# Nanobody substitutions against a methyltransferase DNA binding domain

The target is the methylated-DNA-[protein]-cysteine S-methyltransferase DNA binding domain-containing protein from Micrococcales.

Target sequence: MDDLRVERILRAVECVPRGRVATYGLIGKVVGEVPRVIGWTMHAWGSEQRWWRIVNAAGTIPGHTARALPHWRDEGLLAASASGVPGADVEPGAARVDLPRVLMEHQALERAWREATADLPSLEQIPGGPRR

Starting nanobody, numbered sequentially along the chain: QLQLVESGGGLVQAGGSLRLSCTASGRAYRMGWFRQGPGKEREFVARIEWSDGYTYYADSVKGRFTISRDNAKNTLYLQMNSLKSEDTAVYYCAARKTVIRFTVDGIDSWGKGTRVTVSS

Backbone model:
Amino acid sequence: MDDLRVERILRAVECVPRGRVATYGLIGKVVGEVPRVIGWTMHAWGSEQRWWRIVNAAGTIPGHTARALPHWRDEGLLAASASGVPGADVEPGAARVDLPRVLMEHQALERAWREATADLPSLEQIPGGPRR
Amino acid sequence: QLQLVESGGGLVQAGGSLRLSCTASGRAYRMGWFRQGPGKEREFVARIEWSDGYTYYADSVKGRFTISRDNAKNTLYLQMNSLKSEDTAVYYCAARKTVIRFTVDGIDSWGKGTRVTVSS
């Protein structure tokens, strides 16, 4: 595993503040990785990170949505239920975040990430690196 | 390499409180506390993220210990409340340049430690 590649990805994840989320696609766009690589990195390293803030395009974390739910409630991330009360009557596995409201803005994430990674070498210094 | 100097250790009765400080010669991406009890391996206690101040705690101290940071003073704190005899240890300030491997083997800089003894 390339520690620099992982470091650059995880610093983007850490740029997502309380009360916001990013999609795997948004993280990937910012750091220059495909969403599958972001997903793999979160699987391998995510337990030490605020993993509940990184969701798929549906606003869920497949296989982990029930464990994310307490965090989503605590941070005010939940989509409104049919009753209009966020999370009030949601099955744990059916919960999702309110992406239109809480998705981090692309340029804000990119600016925070560039600042957070200013001390790191670029991936272009690693020929044949993790571009797949 | 950062120089890390701990202070605030001492003898305290069970149920009491103690506040540890760690003054650093500069900044690191992650800082935190480890401890080593008698006859035990050094273990993670708490860490704080430089980027946004997010905190992580070992299960054994969650709800009793609070890590915090004063950026202006380059100082890290560990407020320890409701102390128990099993909290007796040498407490080490630790710094890591990266976001991964905040573990004994991954730490870049260690303090010399400050002793905390919790008596019954």

All structures and binding effects described here are predicted by computer, and none has been measured.

## The target's D3–E14 helix and nearby W45–R50

Q: K97Y+V99Y+R101F puts three aromatic rings into one binder loop. K97 has a backbone hydrogen bond with target R11, while V99 has one with target E7 and rests against E7, L10 and E14. R101 forms a salt bridge with target D3 and leans on W45. Does this variant enhance binding?

A: No, it reduces predicted binding, and the starting design remains the parent sequence. No reliable bound arrangement emerges. Added bulk or lost positive charge could be responsible, but the substitutions cannot be judged separately.

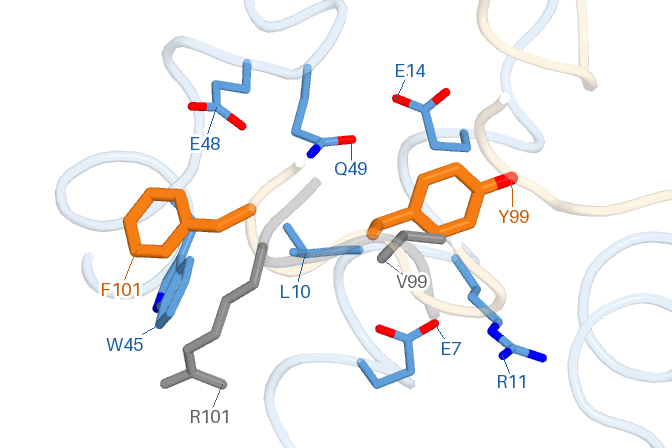
V99Y and R101F near target E7, L10, E14 and W45, with old side chains in gray, new ones in orange and target residues in blue. Throughout, dashed lines are the polar contacts of just the one model drawn; the text follows the consensus of the predictions, so the two can differ.

Q: Binder E49 sits close to target E14, another negative charge. Is binding lost with E49T?

A: No, predicted binding is gained, and E49T enters the parent sequence. The small, neutral threonine only grazes target E14 and R50, so the benefit probably comes from relieving repulsion.

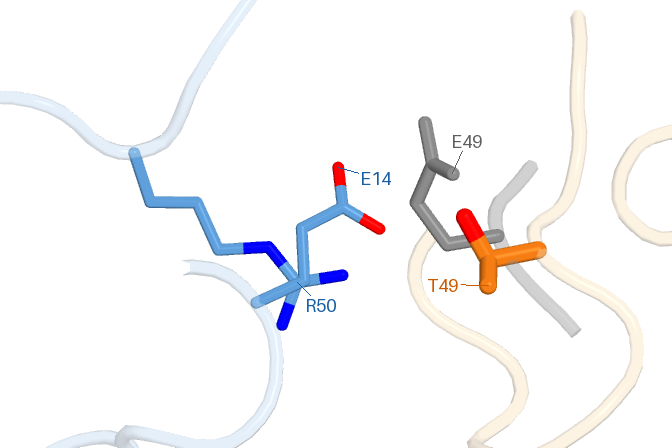
E49T beside target E14 and R50.

Q: R30I replaces a binder arginine that forms a salt bridge with target E14. Does it favour or disfavour binding?

A: It strongly disfavours predicted binding and is dropped. The binder can no longer be placed with confidence. Isoleucine offers a carboxylate neither charge nor a hydrogen bond, which suggests that target E14 needs a polar partner here.

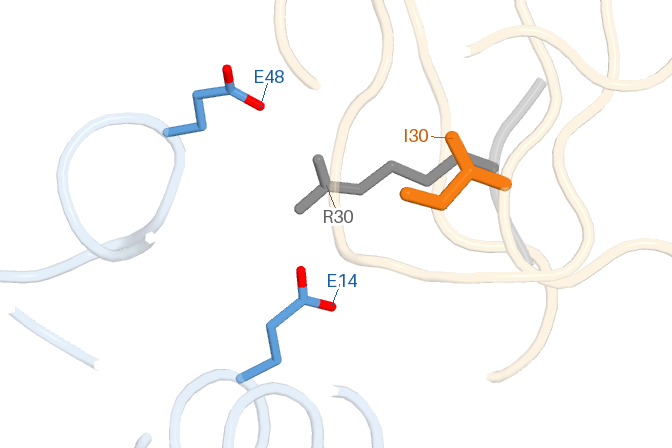
R30I with target E14 and E48.

Q: T98R+I100H+R101Y alters binder T98, which lies against target E7, and binder I100 and R101, which both touch target W45. Does the combination enhance binding?

A: No, computed binding falls, and the parent sequence stands. The new contacts are too uncertain to describe. Disturbed packing around target W45 is one possible cause, though no substitution is tested alone.

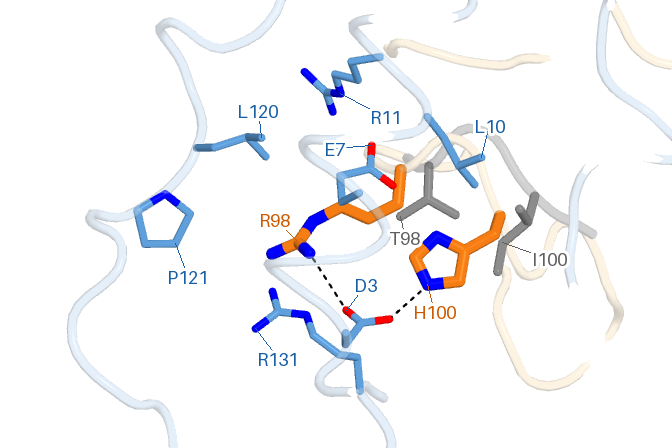
I100H and T98R among target D3, E7, L10, R11 and L120.

Q: Y29F removes the hydroxyl from a binder tyrosine that rests on target R11 and E14 and hydrogen-bonds to E14. Is binding lost?

A: Yes, predicted binding declines sharply, so Y29 stays. The variant has no dependable placement. Since phenylalanine keeps the ring, the side chain's polar tip seems to matter on this charged surface.

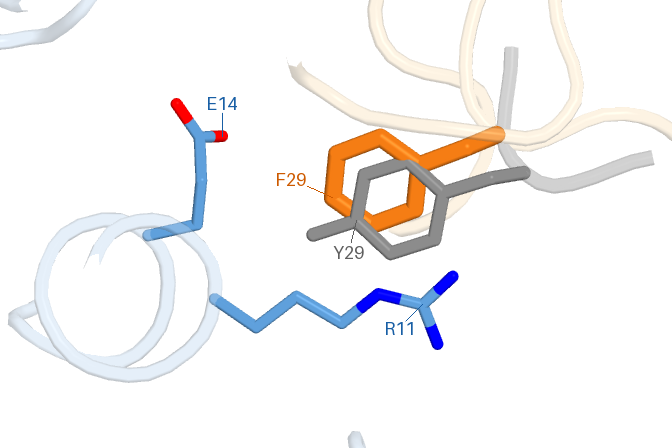
Y29F next to target R11 and E14.

Q: F102Y adds a hydroxyl to a binder residue with no consistent target contact. Is that favourable or unfavourable for binding?

A: It is predicted to be highly unfavourable and is not kept. The modelled complex becomes uncertain, and the contacts do not explain why.

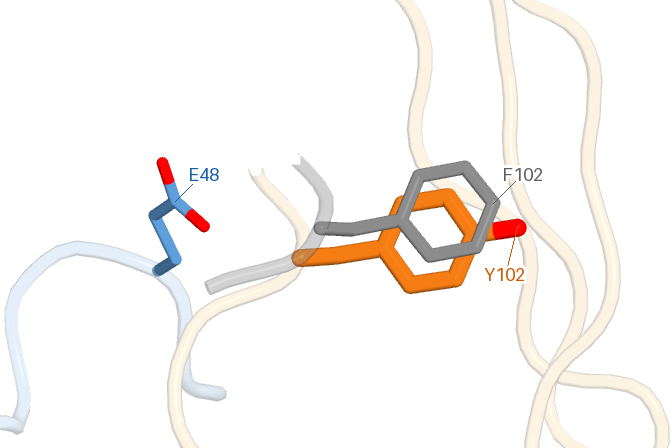
F102Y shown with target E48.

Q: Binder I100 lies against target W45. Does I100M, with its longer, unbranched side chain, enhance binding?

A: No, it reduces expected binding, and I100 stays. Methionine reaches target D3 and V6 as well as W45, and binder F102 gains a backbone hydrogen bond with target E48. These gains do not account for the decline, though holding a flexible side chain still may carry a cost.

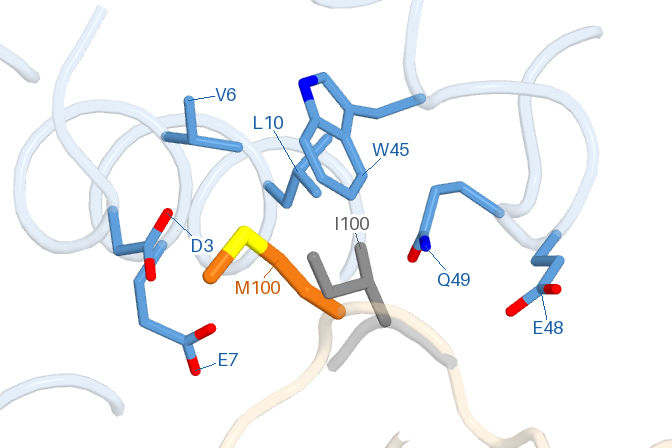
I100M with target D3, V6, W45 and E48.

Q: In Y29F+T98I, the outgoing tyrosine touches target R11 and E14 and hydrogen-bonds to the latter, while the outgoing threonine meets target E7. Is binding lost with this pair?

A: Yes, computed binding drops steeply, and the pair is discarded. No trustworthy pose appears. Y29F alone has a similar effect, so this step says little about T98I.

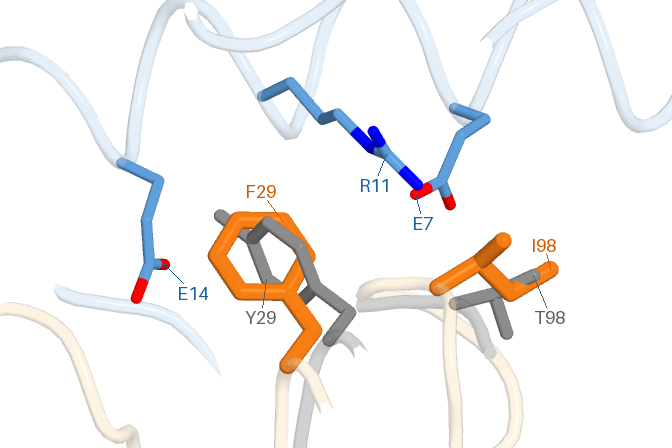
Y29F and T98I near target E7, R11 and E14.

## Binder positions 54 and 99 and their neighbours

Q: Y54T shortens a binder side chain that lies along target R50. Does it favour or disfavour binding?

A: It heavily disfavours modelled binding, so Y54 is retained. The variant's position on the target is unresolved. A broad aromatic face suits arginine's flat, charged end, and threonine probably cannot replace it.

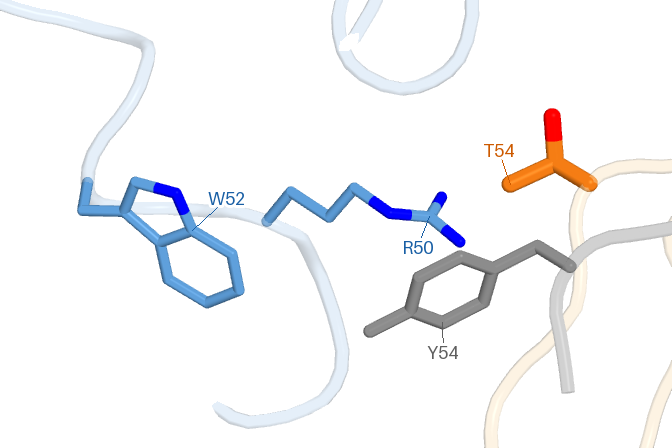
Y54T beside target R50 and W52.

Q: V99I adds one carbon to a binder residue that nestles against target E7, L10 and E14, with a backbone hydrogen bond to E7. Does it enhance binding?

A: Yes, it enhances predicted binding and joins the parent sequence. I99 keeps those contacts and also reaches target R11. Binder I100 gains a backbone hydrogen bond to target E7, while binder R101 leaves target W45. Isoleucine likely fits more snugly among the leucine and the nonpolar stems of its charged neighbours.

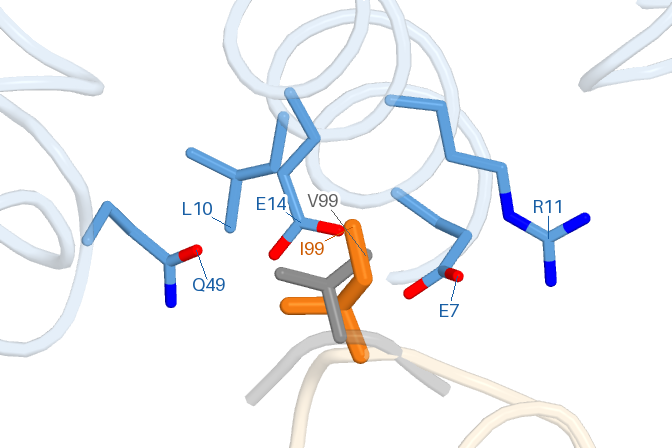
V99I against target E7, L10, R11 and E14.

Q: Y54R+I99T+I100V changes the binder's ring on target R50, its I99 on target E7, L10, R11 and E14, and its I100 on target D3 and W45. Both isoleucines have backbone hydrogen bonds to E7. Is binding lost?

A: Yes, expected binding declines greatly, and none of the three is kept. There is no credible bound arrangement. Arginine may repel target R50, and the smaller loop residues may pack poorly, but their effects are entangled.

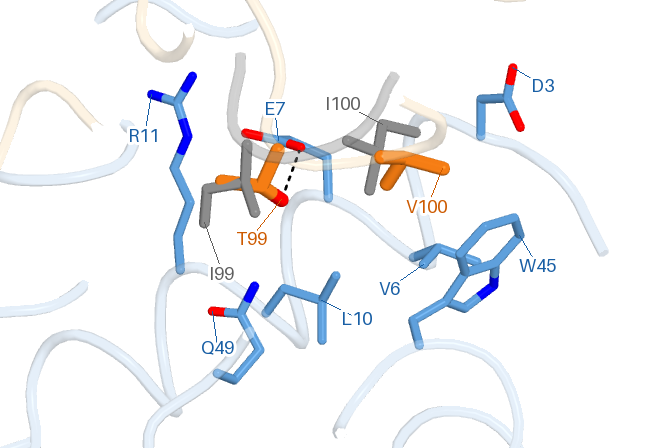
I100V and I99T with target D3, E7, L10, R11 and W45.

Q: Binder Y54 rests on target R50, binder Y56 on target E48, and binder R101 on target D3, with which it forms a salt bridge. Does Y54H+Y56S+R101F help or hinder binding?

A: It is predicted to hinder binding severely, leaving the parent sequence unchanged. Its contacts cannot be assigned reliably. Reduced aromatic surface and the missing charge pair could both contribute.

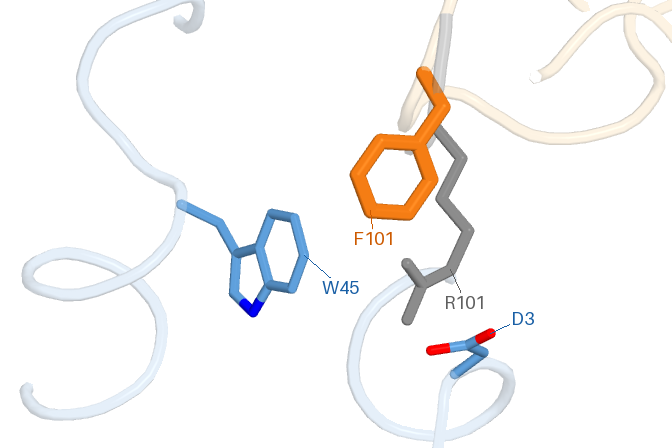
R101F near target D3 and W45.

Q: I99K puts a charge where the binder's isoleucine meets target E7, L10, R11 and E14 and has a backbone hydrogen bond to E7. Does it enhance binding?

A: No, it greatly reduces computed binding, and I99 stays. The binder finds no convincing placement. Despite the nearby glutamates, this spot apparently prefers nonpolar packing, and target R11 may repel the lysine.

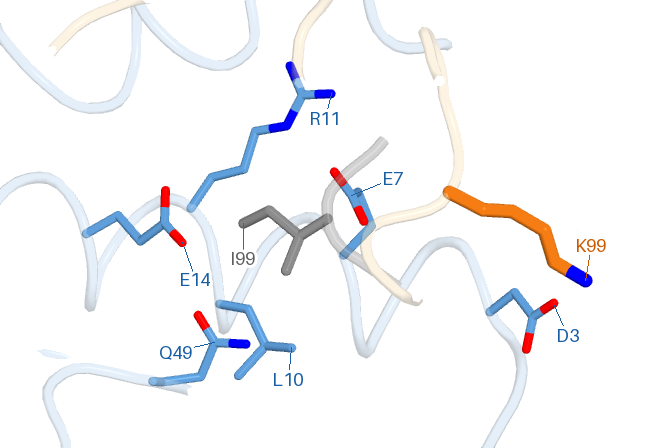
I99K laid onto the parent sequence's pose, with target E7, L10, R11 and E14.

## Around target E14, E48–W52 and D119–L120

Q: Binder T49 only brushes target E14. Is binding lost with T49K?

A: Yes, predicted binding declines, so T49 remains. Lysine lies against target E14 and forms a salt bridge with it, so the contacts alone do not explain the result. Threonine outperforms both glutamate and lysine, suggesting that a small, neutral residue suits this position.

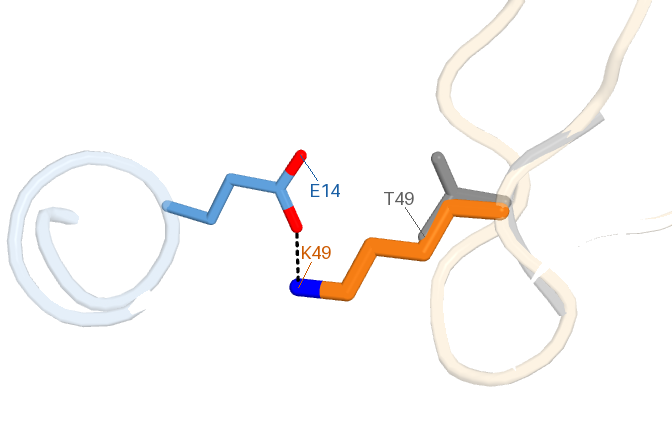
T49K beside target E14.

Q: R47K+T98Y changes the binder's salt-bridge partner for target E48 and its threonine against target E7. Does the pair favour or disfavour binding?

A: It favours modelled binding, and both substitutions pass into the parent sequence. K47 preserves the salt bridge, while Y98 touches target E7 and extends to L120. The ring's longer reach is a plausible benefit, although neither substitution is isolated.

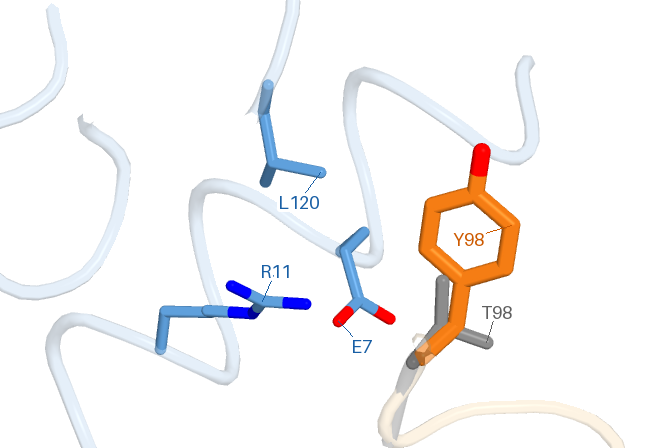
T98Y with target E7, R11 and L120.

Q: Binder Y29 touches target R11 and hydrogen-bonds to E14, and binder R30 forms a salt bridge with that same glutamate. Binder I100 meets target D3 and W45, with a backbone hydrogen bond to E7. Does Y29K+R30Y+I100L enhance binding?

A: Yes, predicted binding improves, and all three are carried forward. K29 contacts target D119 and R11, despite sharing the arginine's charge. Y30 hydrogen-bonds to target R11 and E14 and lies against E14. L100 keeps the isoleucine's contacts and adds target V6. Binder K47 now presses against target E48, whose backbone gains a hydrogen bond with binder Y54. The benefit may be shared, and Y30 plausibly supplies the polar contact that isoleucine at that position cannot.

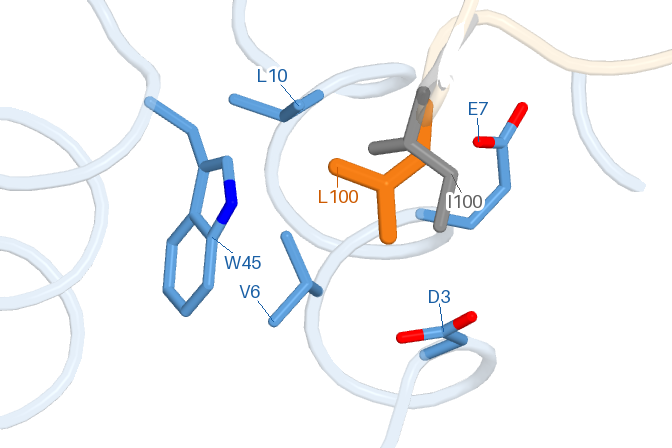
I100L among target D3, V6, E7, L10 and W45.

Q: K29Y restores the binder's original tyrosine in place of a lysine that touches target D119 and the like-charged R11. Is binding lost?

A: Yes, expected binding weakens, and K29 stays. Y29 touches target R11 and E14 and hydrogen-bonds to E14. Binder T49 gains a hydrogen bond to target R50, and binder L100 reaches target L10. However, binder Y30 loses its hydrogen bond to target R11 and its packing against E14, and binder K47 no longer nestles against target E48. The adjacent tyrosines may compete for one patch.

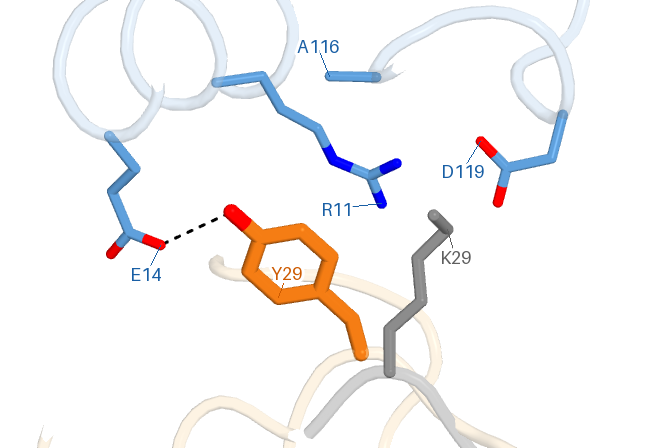
K29Y near target R11, E14, A116 and D119.

Q: Binder D52 forms a salt bridge with target R50. Binder Y54 rests on target R50 and W52 and hydrogen-bonds to the E48 backbone. Binder L100 touches target D3, V6 and W45, with a backbone hydrogen bond to E7. Does D52P+Y54L+L100I favour or disfavour binding?

A: It strongly disfavours predicted binding and is not adopted. P52 makes no lasting contact, and L54 touches target E14 and R50 without the tyrosine's hydrogen bond. I100 keeps the packing but loses the bond to target E7. Binder K29 and K47 also lose their packing against target D119 and E48, respectively. A weaker hold around target R50 is a likely factor, though no single substitution can be blamed.

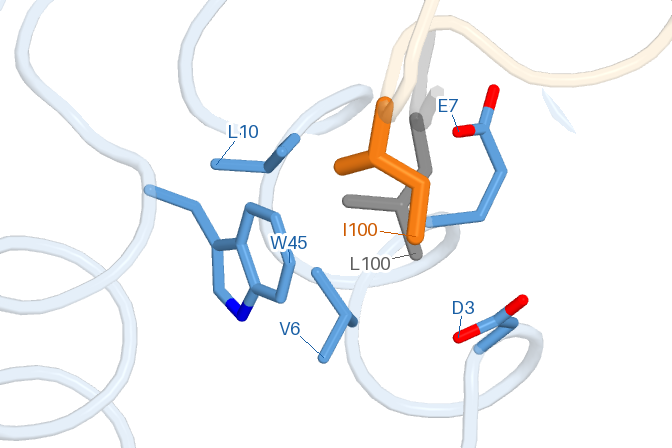
L100I with target D3, V6, E7, L10 and W45.

## The whole interface

The best design carries Y29K+R30Y+R47K+E49T+T98Y+V99I+I100L. It is predicted to bind far better than the starting nanobody, and its interface is modelled with confidence.

Final sequence: QLQLVESGGGLVQAGGSLRLSCTASGRAKYMGWFRQGPGKEREFVAKITWSDGYTYYADSVKGRFTISRDNAKNTLYLQMNSLKSEDTAVYYCAARKYILRFTVDGIDSWGKGTRVTVSS

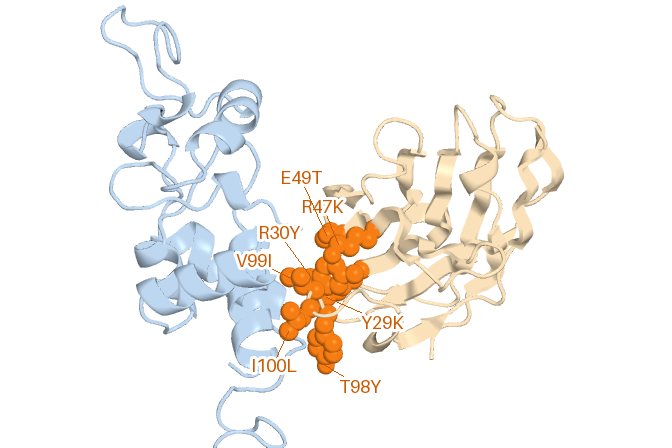
The final complex, with the target in pale blue, the binder in pale orange and side chains that differ from the start as orange spheres.

Along the target's D3–E14 helix and W45, the predictions favour branched, nonpolar binder residues: isoleucine at 99 and leucine at 100, each with a backbone hydrogen bond to target E7. Beside them, binder K97, Y98 and R101 engage target R11, L120 and D3, respectively.

Near target R11 and E14, they favour side chains with polar tips at binder 29 and 30, with lysine and tyrosine the best pairing tried, and a small, neutral residue at 49. Target E48 and R50 each take an opposite charge and an aromatic ring: binder K47 and Y56 for the first, D52 and Y54 for the second. Support for binder Y30, K47, Y98 and L100 comes only from combined substitutions.

The predictions argue against phenylalanine at binder 29, isoleucine at 30, either charge at 49, threonine at 54, lysine at 99, methionine at 100 and tyrosine at 102. They also caution against judging by new contacts alone, since even an added salt bridge can accompany weaker predicted binding.